# Fitting an antibody to a helical glutamate and its neighbours

A glutamate projects from a helix, its negative charge lying beside a pair of oily leucines. This is the site on our target, an endonuclease/exonuclease/phosphatase family protein from Thiolapillus sp.

Target sequence, possibly a single domain: MPNIIQWNVRGLRANFEELRLLCNQYNPQIVAVQECQLRKDKIINLTGFSGLTKSSPGDNATGGVTLYIHKSVLFSEIKLDTDLQAVAVRVS

Starting antibody Fv: VH: QVQLQQSGPRLVRPSQTLSLTCAISGDSISGTPAFYSWIRQSPSRGLEWLGRTDVARRWTNDYAVSVKSRITVNPDTSRNQFTLQLNSVTPEDTALYYCARRLIGNRENIIWGQGTLVTVSS VL: QSALTQPASVSGSPGQSITISCTGTSSEVKNLKFVSWYQQHPDKAPKVLLYEDSKRASGVSSRFSGSKSGNTASLTISGLQAEDQADYHCSSKAGSGTYVFGGGTKLTVL

Structure prediction before any mutation:
């Protein structure tokens, strides 16, 4: 069973340093964060992870989700036909 | 419930080293990732953050510039406590000293020790 | 003296609103970061009210609100009550892993 971090960060940029500390401590394979508050064209890379981000429509920094998957984990994205701020993957 | 219990001398002579201990109960200091900090308070300067250590960075320390040359914060995992050492004290170091624990990833979750009033005088 | 400047005292009557300012006064706090506000009653350790500029800690009344613009942060207390009489402290991240506090503000409820 993979170690998973789930966190409603309410500002990913502001909390990124501490997210990295938690990752160093727990060595998660999957990191799911909500309320990232990133503009549509912005992403924040987490070293050692592949990132999938779905932001709010428009150029307002509200809401949004990011899913980080450790590069050792084989996955494929599941494309969702929805207006919800959601990201999905299938892991092997 | 996690609690912090402080101990140490109440009177220290100038030029000596101030040493205080903060014991943790209800969790291991190596358990939930947290910053363990020392903060002091005086009427003239208010609250003053001194330094911290944490397990997530393998007990790396961060110290306030004003005391960096004189301060050491040490964990003692076998006794589940951490200490403050402040070298070469002067009367300006007279203060109420607090230890504190703040969870990493949860800035609102902070617990303070009861405080130790330390007087530095001849 | 303090890296963050707060008024030494403020006062208000029950039911009024008051605002306490916190201003960076040195190069290390030209722009405030991760502002927190603490309430401290006599002979007690500080208690966090607000963190990350404007987020309320769990269990803190919505009468407490925070804002930040550039090098100044503000704590606003609406509907003052007698139990709000206390010292109030602001803090900011100053450098990598370091923090500074304001000098504190004594609030008197008349």
């Amino acid at each position: 069973m993979p170690n998973i971090i789930q966190w409603n960060v309410r500002g990913l940029r502001a909390n990124f340093e501490e997210l990295r500390l938690l990752c160093n401590q727990y060595n998660p394979q999957i990191v799911a964060v909500q309320e990232c508050q990133l503009r549509k064209d912005k992403i924040i890379n987490l070293t050692g992870f592949s990132g999938l981000t779905k932001s709010s429509p428009g150029d307002n920094a509200t809401g949004g989700v990011t899913l980080y998957i450790h590069k050792s984990v084989l996955f494929s994205e599941i494309k969702l036909d929805t207006d919800l701020q959601a990201v999905a993957v299938r892991v092997s | 419930q996690v609690q912090l219990q402080q101990s140490g001398p109440r009177l220290v002579r100038p030029s000596q080293t101030l040493s205080l201990t903060c014991a943790i109960s209800g969790d291991s200091i190596s358990g939930t990732p947290a910053f363990y900090s020392w903060i002091r308070q005086s009427p003239s300067r208010g609250l003053e953050w001194l330094g911290r250590t944490d397990v997530a960075r393998r007990w790396t320390n961060d110290y306030a510039v004003s005391v960096k040359s004189r301060i050491t914060v040490n964990p003692d995992t076998s006794r589940n406590q951490f200490t403050l050492q402040l070298n070469s004290v002067t009367p300006e170091d007279t203060a109420l000293y607090y230890c504190a624990r703040r969870l990493i990833g949860n800035r609102e979750n902070i617990i303070w020790g009861q405080g130790t009033l330390v007087t530095v005088s001849s | 003296q303090s890296a963050l400047t707060q008024p030494a005292s403020v006062s208000g009557s029950p039911g009024q609103s008051i605002t306490i300012s916190c201003t960076g006064t040195s190069s290390e706090v030209k722009n405030l970061k991760f502002v927190s506000w603490y309430q401290q009653h006599p002979d007690k350790a500080p208690k966090v009210l607000l963190y990350e500029d404007s987020k309320r800690a769990s269990g803190v009344s919505s009468r407490f609100s925070g804002s930040k613009s550039g090098n100044t942060a503000s704590l606003t207390i609406s509907g003052l009550q007698a139990e709000d009489q206390a010292d109030y402290h602001c803090s900011s991240k100053a450098g990598s892993g370091t923090y500074v506090f304001g000098g504190g503000t004594k609030l008197t409820v008349l």

HC and LC mark the antibody's heavy and light chains, and unprefixed residues belong to the target. Numbering is sequential along each chain. Every structure here, like every gain, loss or tie, is computed rather than measured. Each candidate is built on and compared with the reference, the best design so far.

## 1. HC P33L

Does HC P33L tend to improve or spoil predicted binding?

Result: It spoils predicted binding severely. The CDR-H1 proline rests against target L22, Q25 and Y26, whereas leucine yields no reliable binding arrangement. The compact ring may suit the way this reference sits.

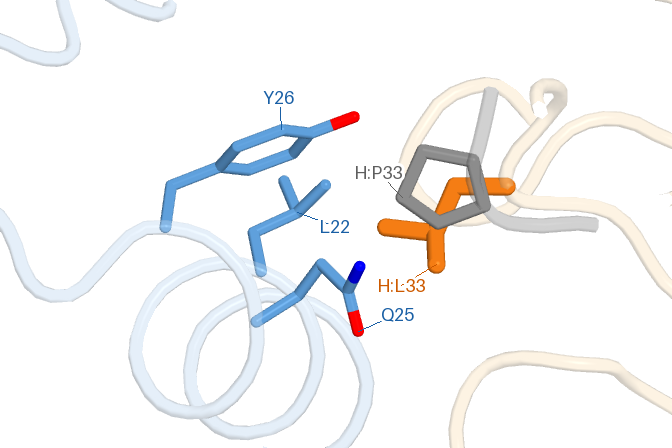
HC P33L beside L22, Q25 and Y26, with the old side chain gray, the new one orange and target residues blue. Each close-up shows one of several predicted models, with close polar atoms joined by dashes; the description keeps to bonds found in a majority of the models.

## 2. HC P33S

Would weaker binding be expected from HC P33S?

Result: Yes, much weaker binding is predicted. The candidate has no dependable placement. Smallness alone seems insufficient, since serine lacks proline's rigidity and nonpolar surface.

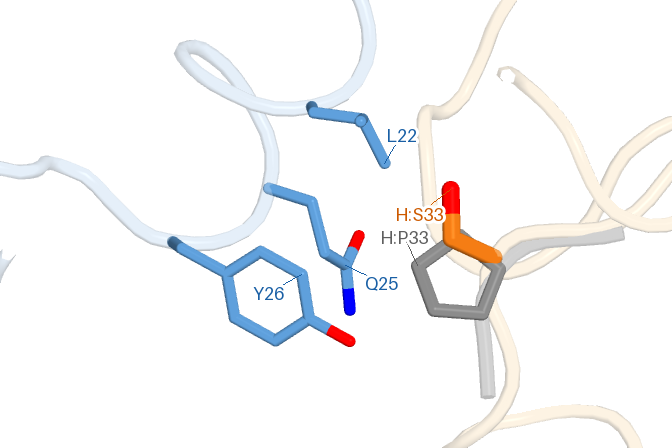
HC P33S laid onto the reference pose, with L22, Q25 and Y26.

## 3. HC R102Y + HC I104T + LC K93D

If we make these mutations, do we lose predicted affinity?

Result: Yes, predicted affinity falls sharply. In the reference, HC R102 and LC K93 form salt bridges with E18 and E17 respectively, while HC I104 touches E18, L21 and L22. No convincing complex remains. Lost charge pairing and lost nonpolar surface could both contribute.

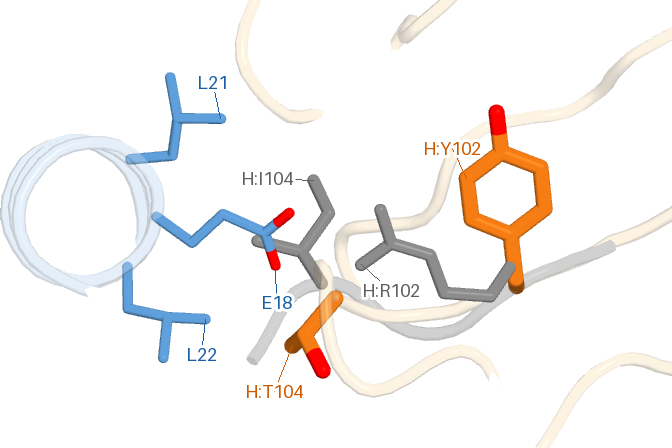
HC R102Y + HC I104T laid onto the reference pose, with E18, L21 and L22.

## 4. HC I104W

If we introduce HC I104W, should we expect improvement?

Result: No, expect a steep decline. Isoleucine in CDR-H3 nestles against E18, L21 and L22, but tryptophan leaves the placement uncertain. Its double ring is probably too bulky.

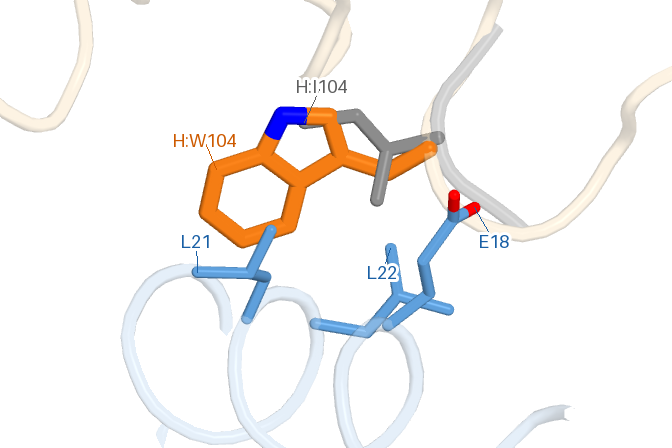
HC I104W laid onto the reference pose, with E18, L21 and L22.

## 5. HC R102K

Is HC R102K expected to help or harm binding?

Result: It greatly harms predicted binding. Arginine pairs with E18, and lysine, despite its matching charge, gives no trustworthy complex. Arginine's reach and broad hydrogen-bonding tip may matter in this reference.

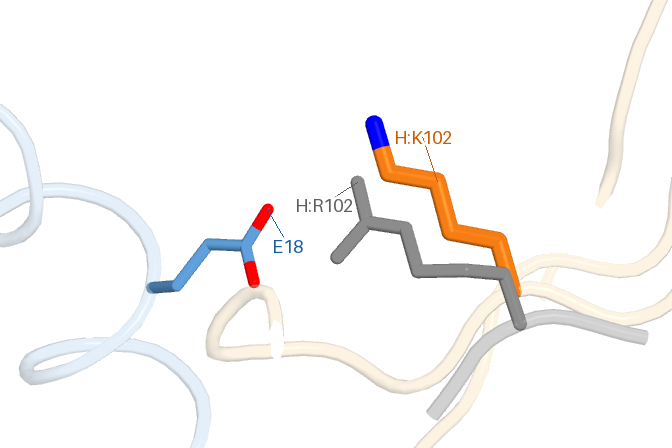
HC R102K laid onto the reference pose, with E18.

## 6. HC G105H

Would HC G105H be expected to bind less well than the reference?

Result: Yes, far weaker binding is predicted. The glycine backbone hydrogen-bonds to E18, while the histidine candidate finds no clear position. That close approach may leave little room for a side chain.

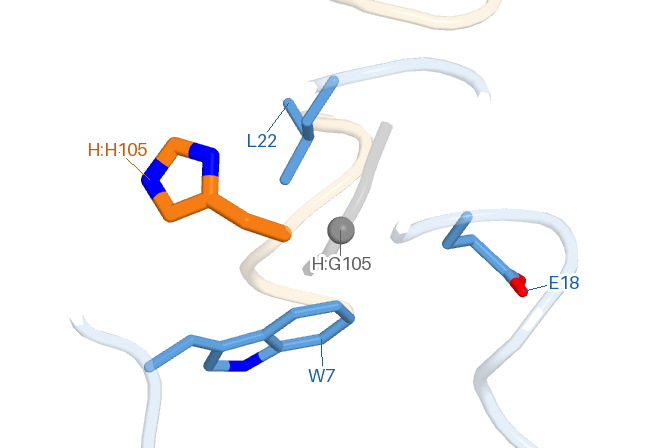
HC G105H with W7, E18 and L22.

## 7. HC I104Y

If we make HC I104Y, does predicted affinity suffer?

Result: Yes, computed affinity drops steeply. Isoleucine's fit against E18, L21 and L22 gives way to an uncertain arrangement. Like tryptophan, tyrosine probably has an unsuitable shape for this spot.

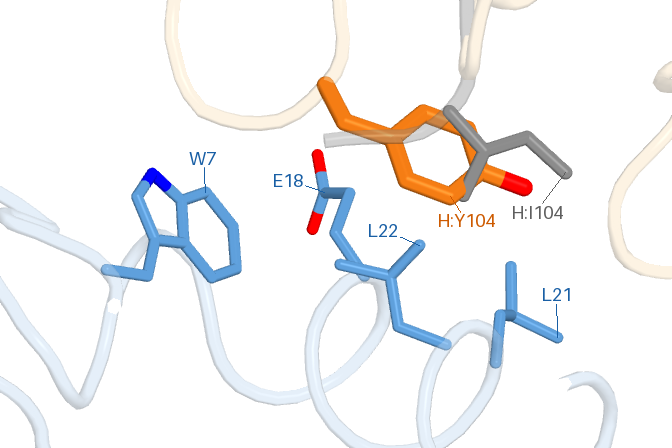
HC I104Y with W7, E18, L21 and L22.

## 8. HC L103K

Should we expect HC L103K to improve the binder?

Result: No, expect no meaningful change. Leucine and lysine both merely graze E18, so the added charge apparently contributes little. HC R107 gains a hydrogen bond to the A14 backbone, but the reference stays.

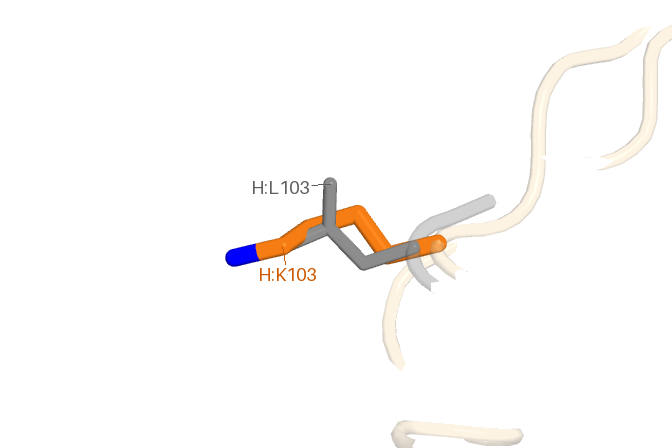
HC L103K, with no target residue near enough to draw.

## 9. HC G105M + LC Y51D + LC E52Y

Does this combination tend to improve or spoil modelled binding?

Result: It spoils predicted binding. The reference has hydrogen bonds from the HC G105 backbone to E18, LC Y51 to R10, and LC E52 to N15. The candidate cannot be placed reliably, and we cannot assign blame to any one mutation.

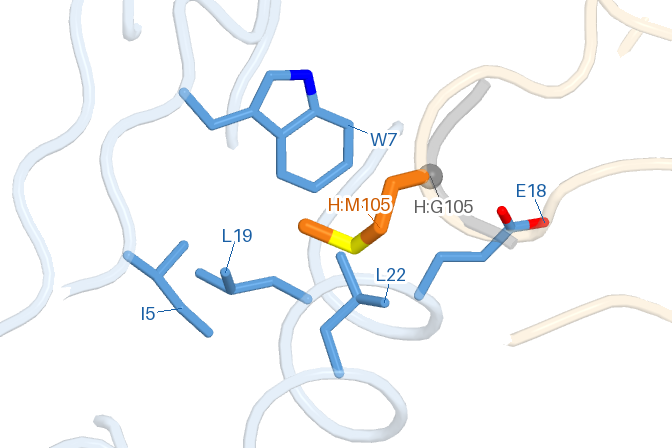
HC G105M laid onto the reference pose, with I5, W7, E18, L19 and L22.

## 10. HC G105L

Would weaker binding be expected with HC G105L?

Result: Yes, a large loss is predicted. No credible complex emerges. As with histidine, a side chain plausibly obstructs the backbone's approach to E18.

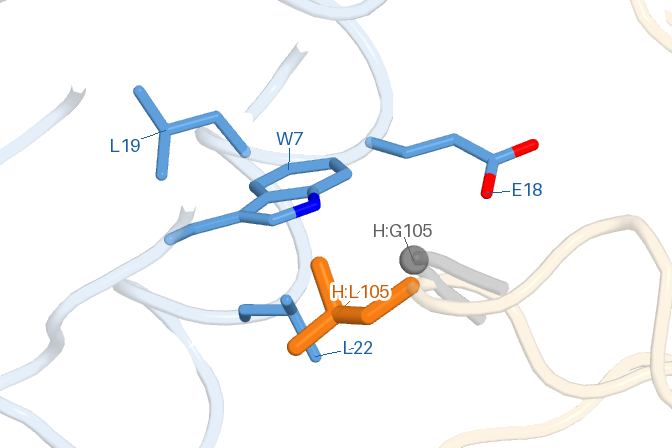
HC G105L laid onto the reference pose, with W7, E18, L19 and L22.

## 11. HC D54F

If we make HC D54F, do we lose computed affinity?

Result: No, we gain predicted affinity, and this becomes the reference. The CDR-H2 aspartate has no lasting target contact, whereas phenylalanine lies against L21, probably helping by covering nonpolar surface. HC R57 moves from L21 to touch and hydrogen-bond with N24, and HC F35 gains contact with E18.

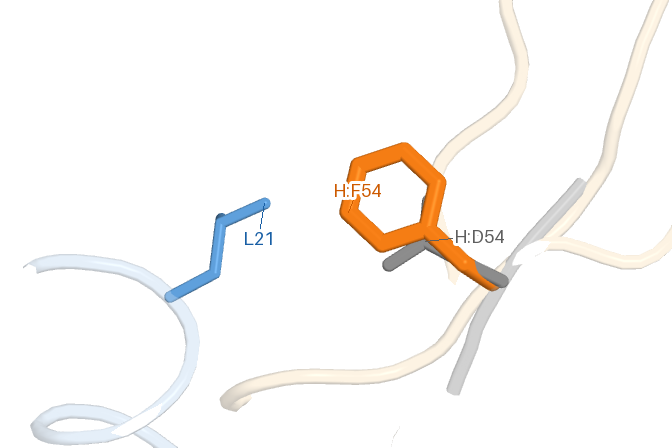
HC D54F with L21.

## 12. HC R57N + HC W59I + LC F34Y

If we introduce these together, should we expect improvement?

Result: Yes, improvement is expected, and all three are carried forward. HC N57 trades arginine's N24 contacts for backbone-mediated hydrogen bonds with Q25. HC I59 brushes Q25, where tryptophan has no steady partner, and LC Y34 keeps phenylalanine's contact with A14.

The antibody also shifts. HC F54 reaches Q25 and HC A56 meets Q25 and Y26, while HC P33 leaves those residues and HC I104 leaves E18. The new seating may explain the gain, but no single mutation can claim it.

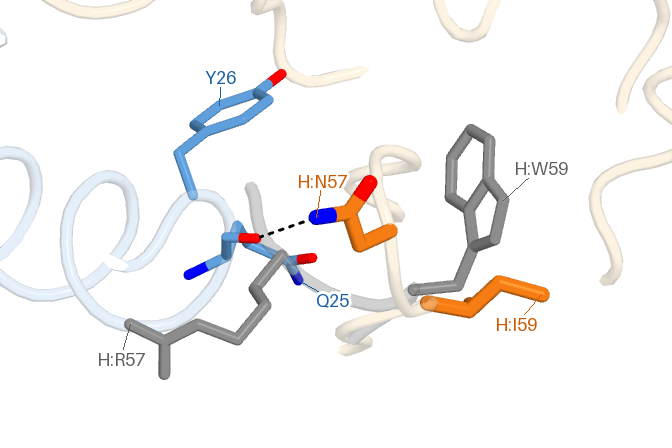
HC R57N + HC W59I with Q25 and Y26, the old binder laid onto the new pose.

## 13. HC P33L

On this reference, is HC P33L expected to improve or spoil binding?

Result: It improves predicted binding and joins the reference. Leucine keeps proline's contact with L22. HC N57 now leans on Y26, HC I104 on E18 and LC E52 on A14, while HC F54 releases Q25.

The same mutation fares very badly in candidate 1. Perhaps the shift away from Q25 and Y26 makes room for leucine: a mutation's value depends on its surroundings.

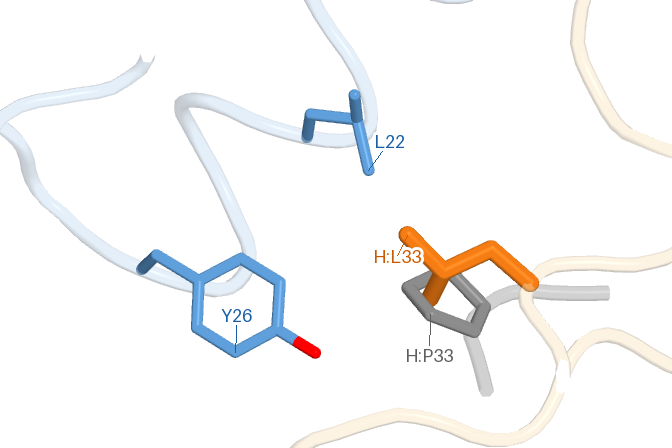
HC P33L with L22 and Y26.

## 14. HC N57I

Would HC N57I be expected to bind less well than the reference?

Result: No, comparable binding is predicted, and the reference stays. Isoleucine loses asparagine's side-chain hydrogen bond but keeps the bond from its own backbone to Q25 and the contact with Y26, suggesting that the amide is dispensable. HC F54 regains Q25 as HC L33 loses L22.

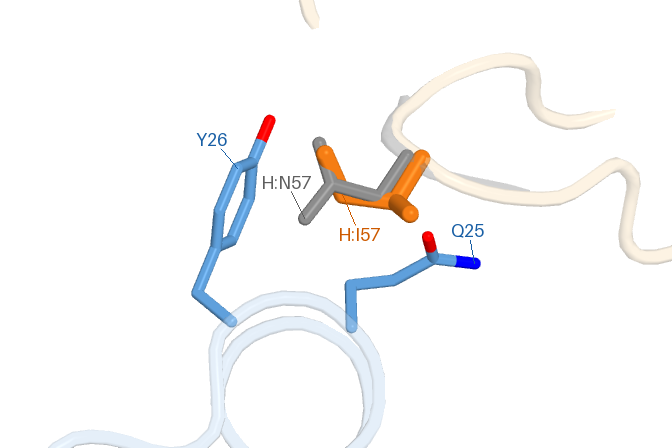
HC N57I with Q25 and Y26.

## 15. HC A56G + HC R107S + LC K55M

If we make these mutations, do we lose predicted affinity?

Result: Yes, modelled affinity falls. HC G56 only skims Q25 and Y26, where alanine sits snugly. HC S107 gives up arginine's E18 salt bridge and hydrogen bonds to A14 and N15. LC M55 loses lysine's faint contact with R10 and Q37. HC F54 regains Q25. Losing the arginine is a plausible cause, though not isolated.

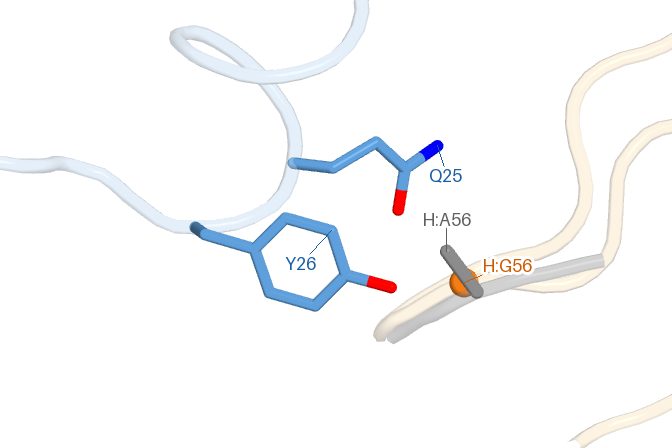
HC A56G with Q25 and Y26.

## 16. HC R102K + HC R107Q + LC S96Q

Should we expect this combination to improve the binder?

Result: No, expect a decline. Here HC K102 retains the E18 salt bridge. HC Q107 hydrogen-bonds to N15 and E18 but lacks arginine's charge pairing and A14 bond. LC Q96 replaces serine's hydrogen bond to E17 with glancing contacts at E17 and R20. HC F54 gains Q25 and HC L33 loses L22. Weaker engagement of the glutamates may be the shared cost.

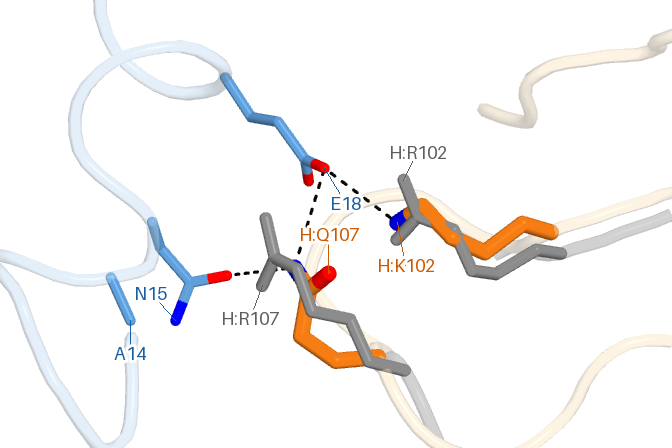
HC R102K + HC R107Q with A14, N15 and E18.

## 17. HC R58K

Does HC R58K tend to help or harm modelled binding?

Result: It is predicted to do neither, so the reference stays. Lysine preserves arginine's hydrogen bonds to the N24 backbone and from its own backbone to Q25. Both it and HC F54 add contact with Q25, without evident benefit.

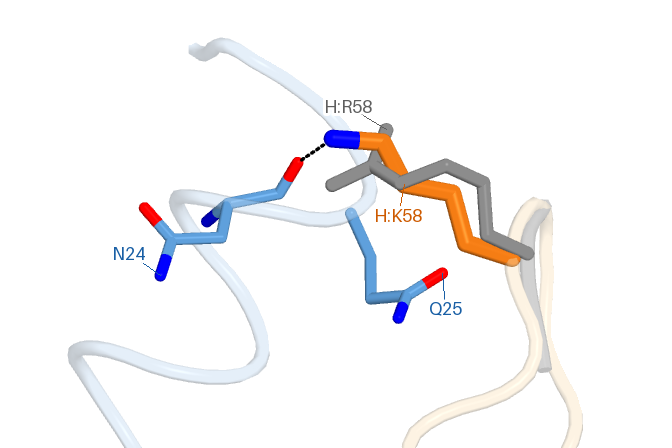
HC R58K with N24 and Q25.

## 18. HC N57L

Would weaker binding be expected from HC N57L?

Result: No, comparable binding is predicted, and asparagine stays. Leucine drops the side-chain hydrogen bond while keeping the backbone bond to Q25 and contact with Y26. As with isoleucine, those appear sufficient.

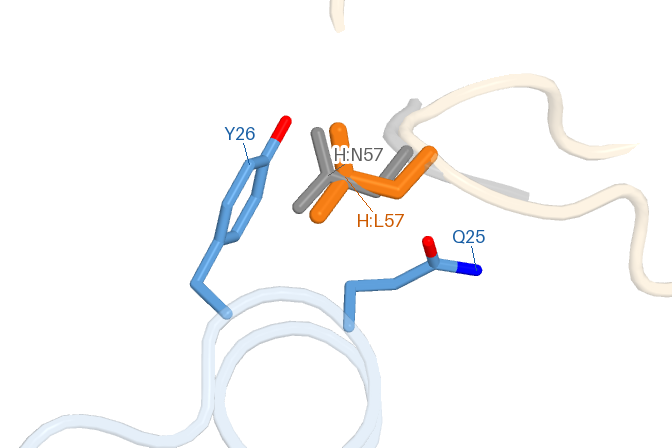
HC N57L with Q25 and Y26.

## The overall best design

Candidate 13 carries HC P33L + HC D54F + HC R57N + HC W59I + LC F34Y. It is predicted to bind far better than the start, with a confidently modelled interface.

Final sequence: VH: QVQLQQSGPRLVRPSQTLSLTCAISGDSISGTLAFYSWIRQSPSRGLEWLGRTFVANRITNDYAVSVKSRITVNPDTSRNQFTLQLNSVTPEDTALYYCARRLIGNRENIIWGQGTLVTVSS VL: QSALTQPASVSGSPGQSITISCTGTSSEVKNLKYVSWYQQHPDKAPKVLLYEDSKRASGVSSRFSGSKSGNTASLTISGLQAEDQADYHCSSKAGSGTYVFGGGTKLTVL

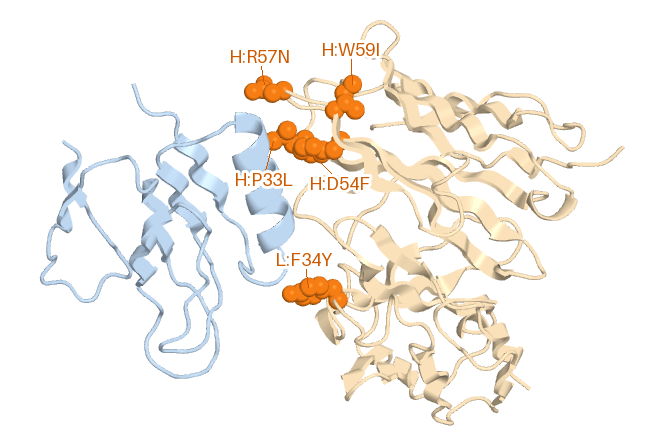
The final complex, with the target pale blue, the binder pale orange and side chains that differ from the start as orange spheres.

## What does this target want?

Around E17 and E18, the predictions favor positive charges and hydrogen-bond donors: HC R102 and HC R107 for E18, LC K93 and LC S96 for E17. Of these, only HC R102 is tested alone. Nearby, they favor branched, nonpolar HC I104 and the bare backbone of HC G105.

Over L21 and L22, they favor hydrophobic side chains: HC F54 alongside HC F35, and HC L33 once the antibody has shifted. From N24 to Y26, the modelled grip comes from HC A56 and the backbone-mediated bonds of HC 57 and HC 58. HC 57 accepts asparagine, isoleucine or leucine, and HC 58 arginine or lysine.

The predictions disfavor large aromatics at HC 104, bulky residues at HC 105 and lysine at HC 102, at least in the starting pose, along with combinations that strip positive charge from around the glutamates.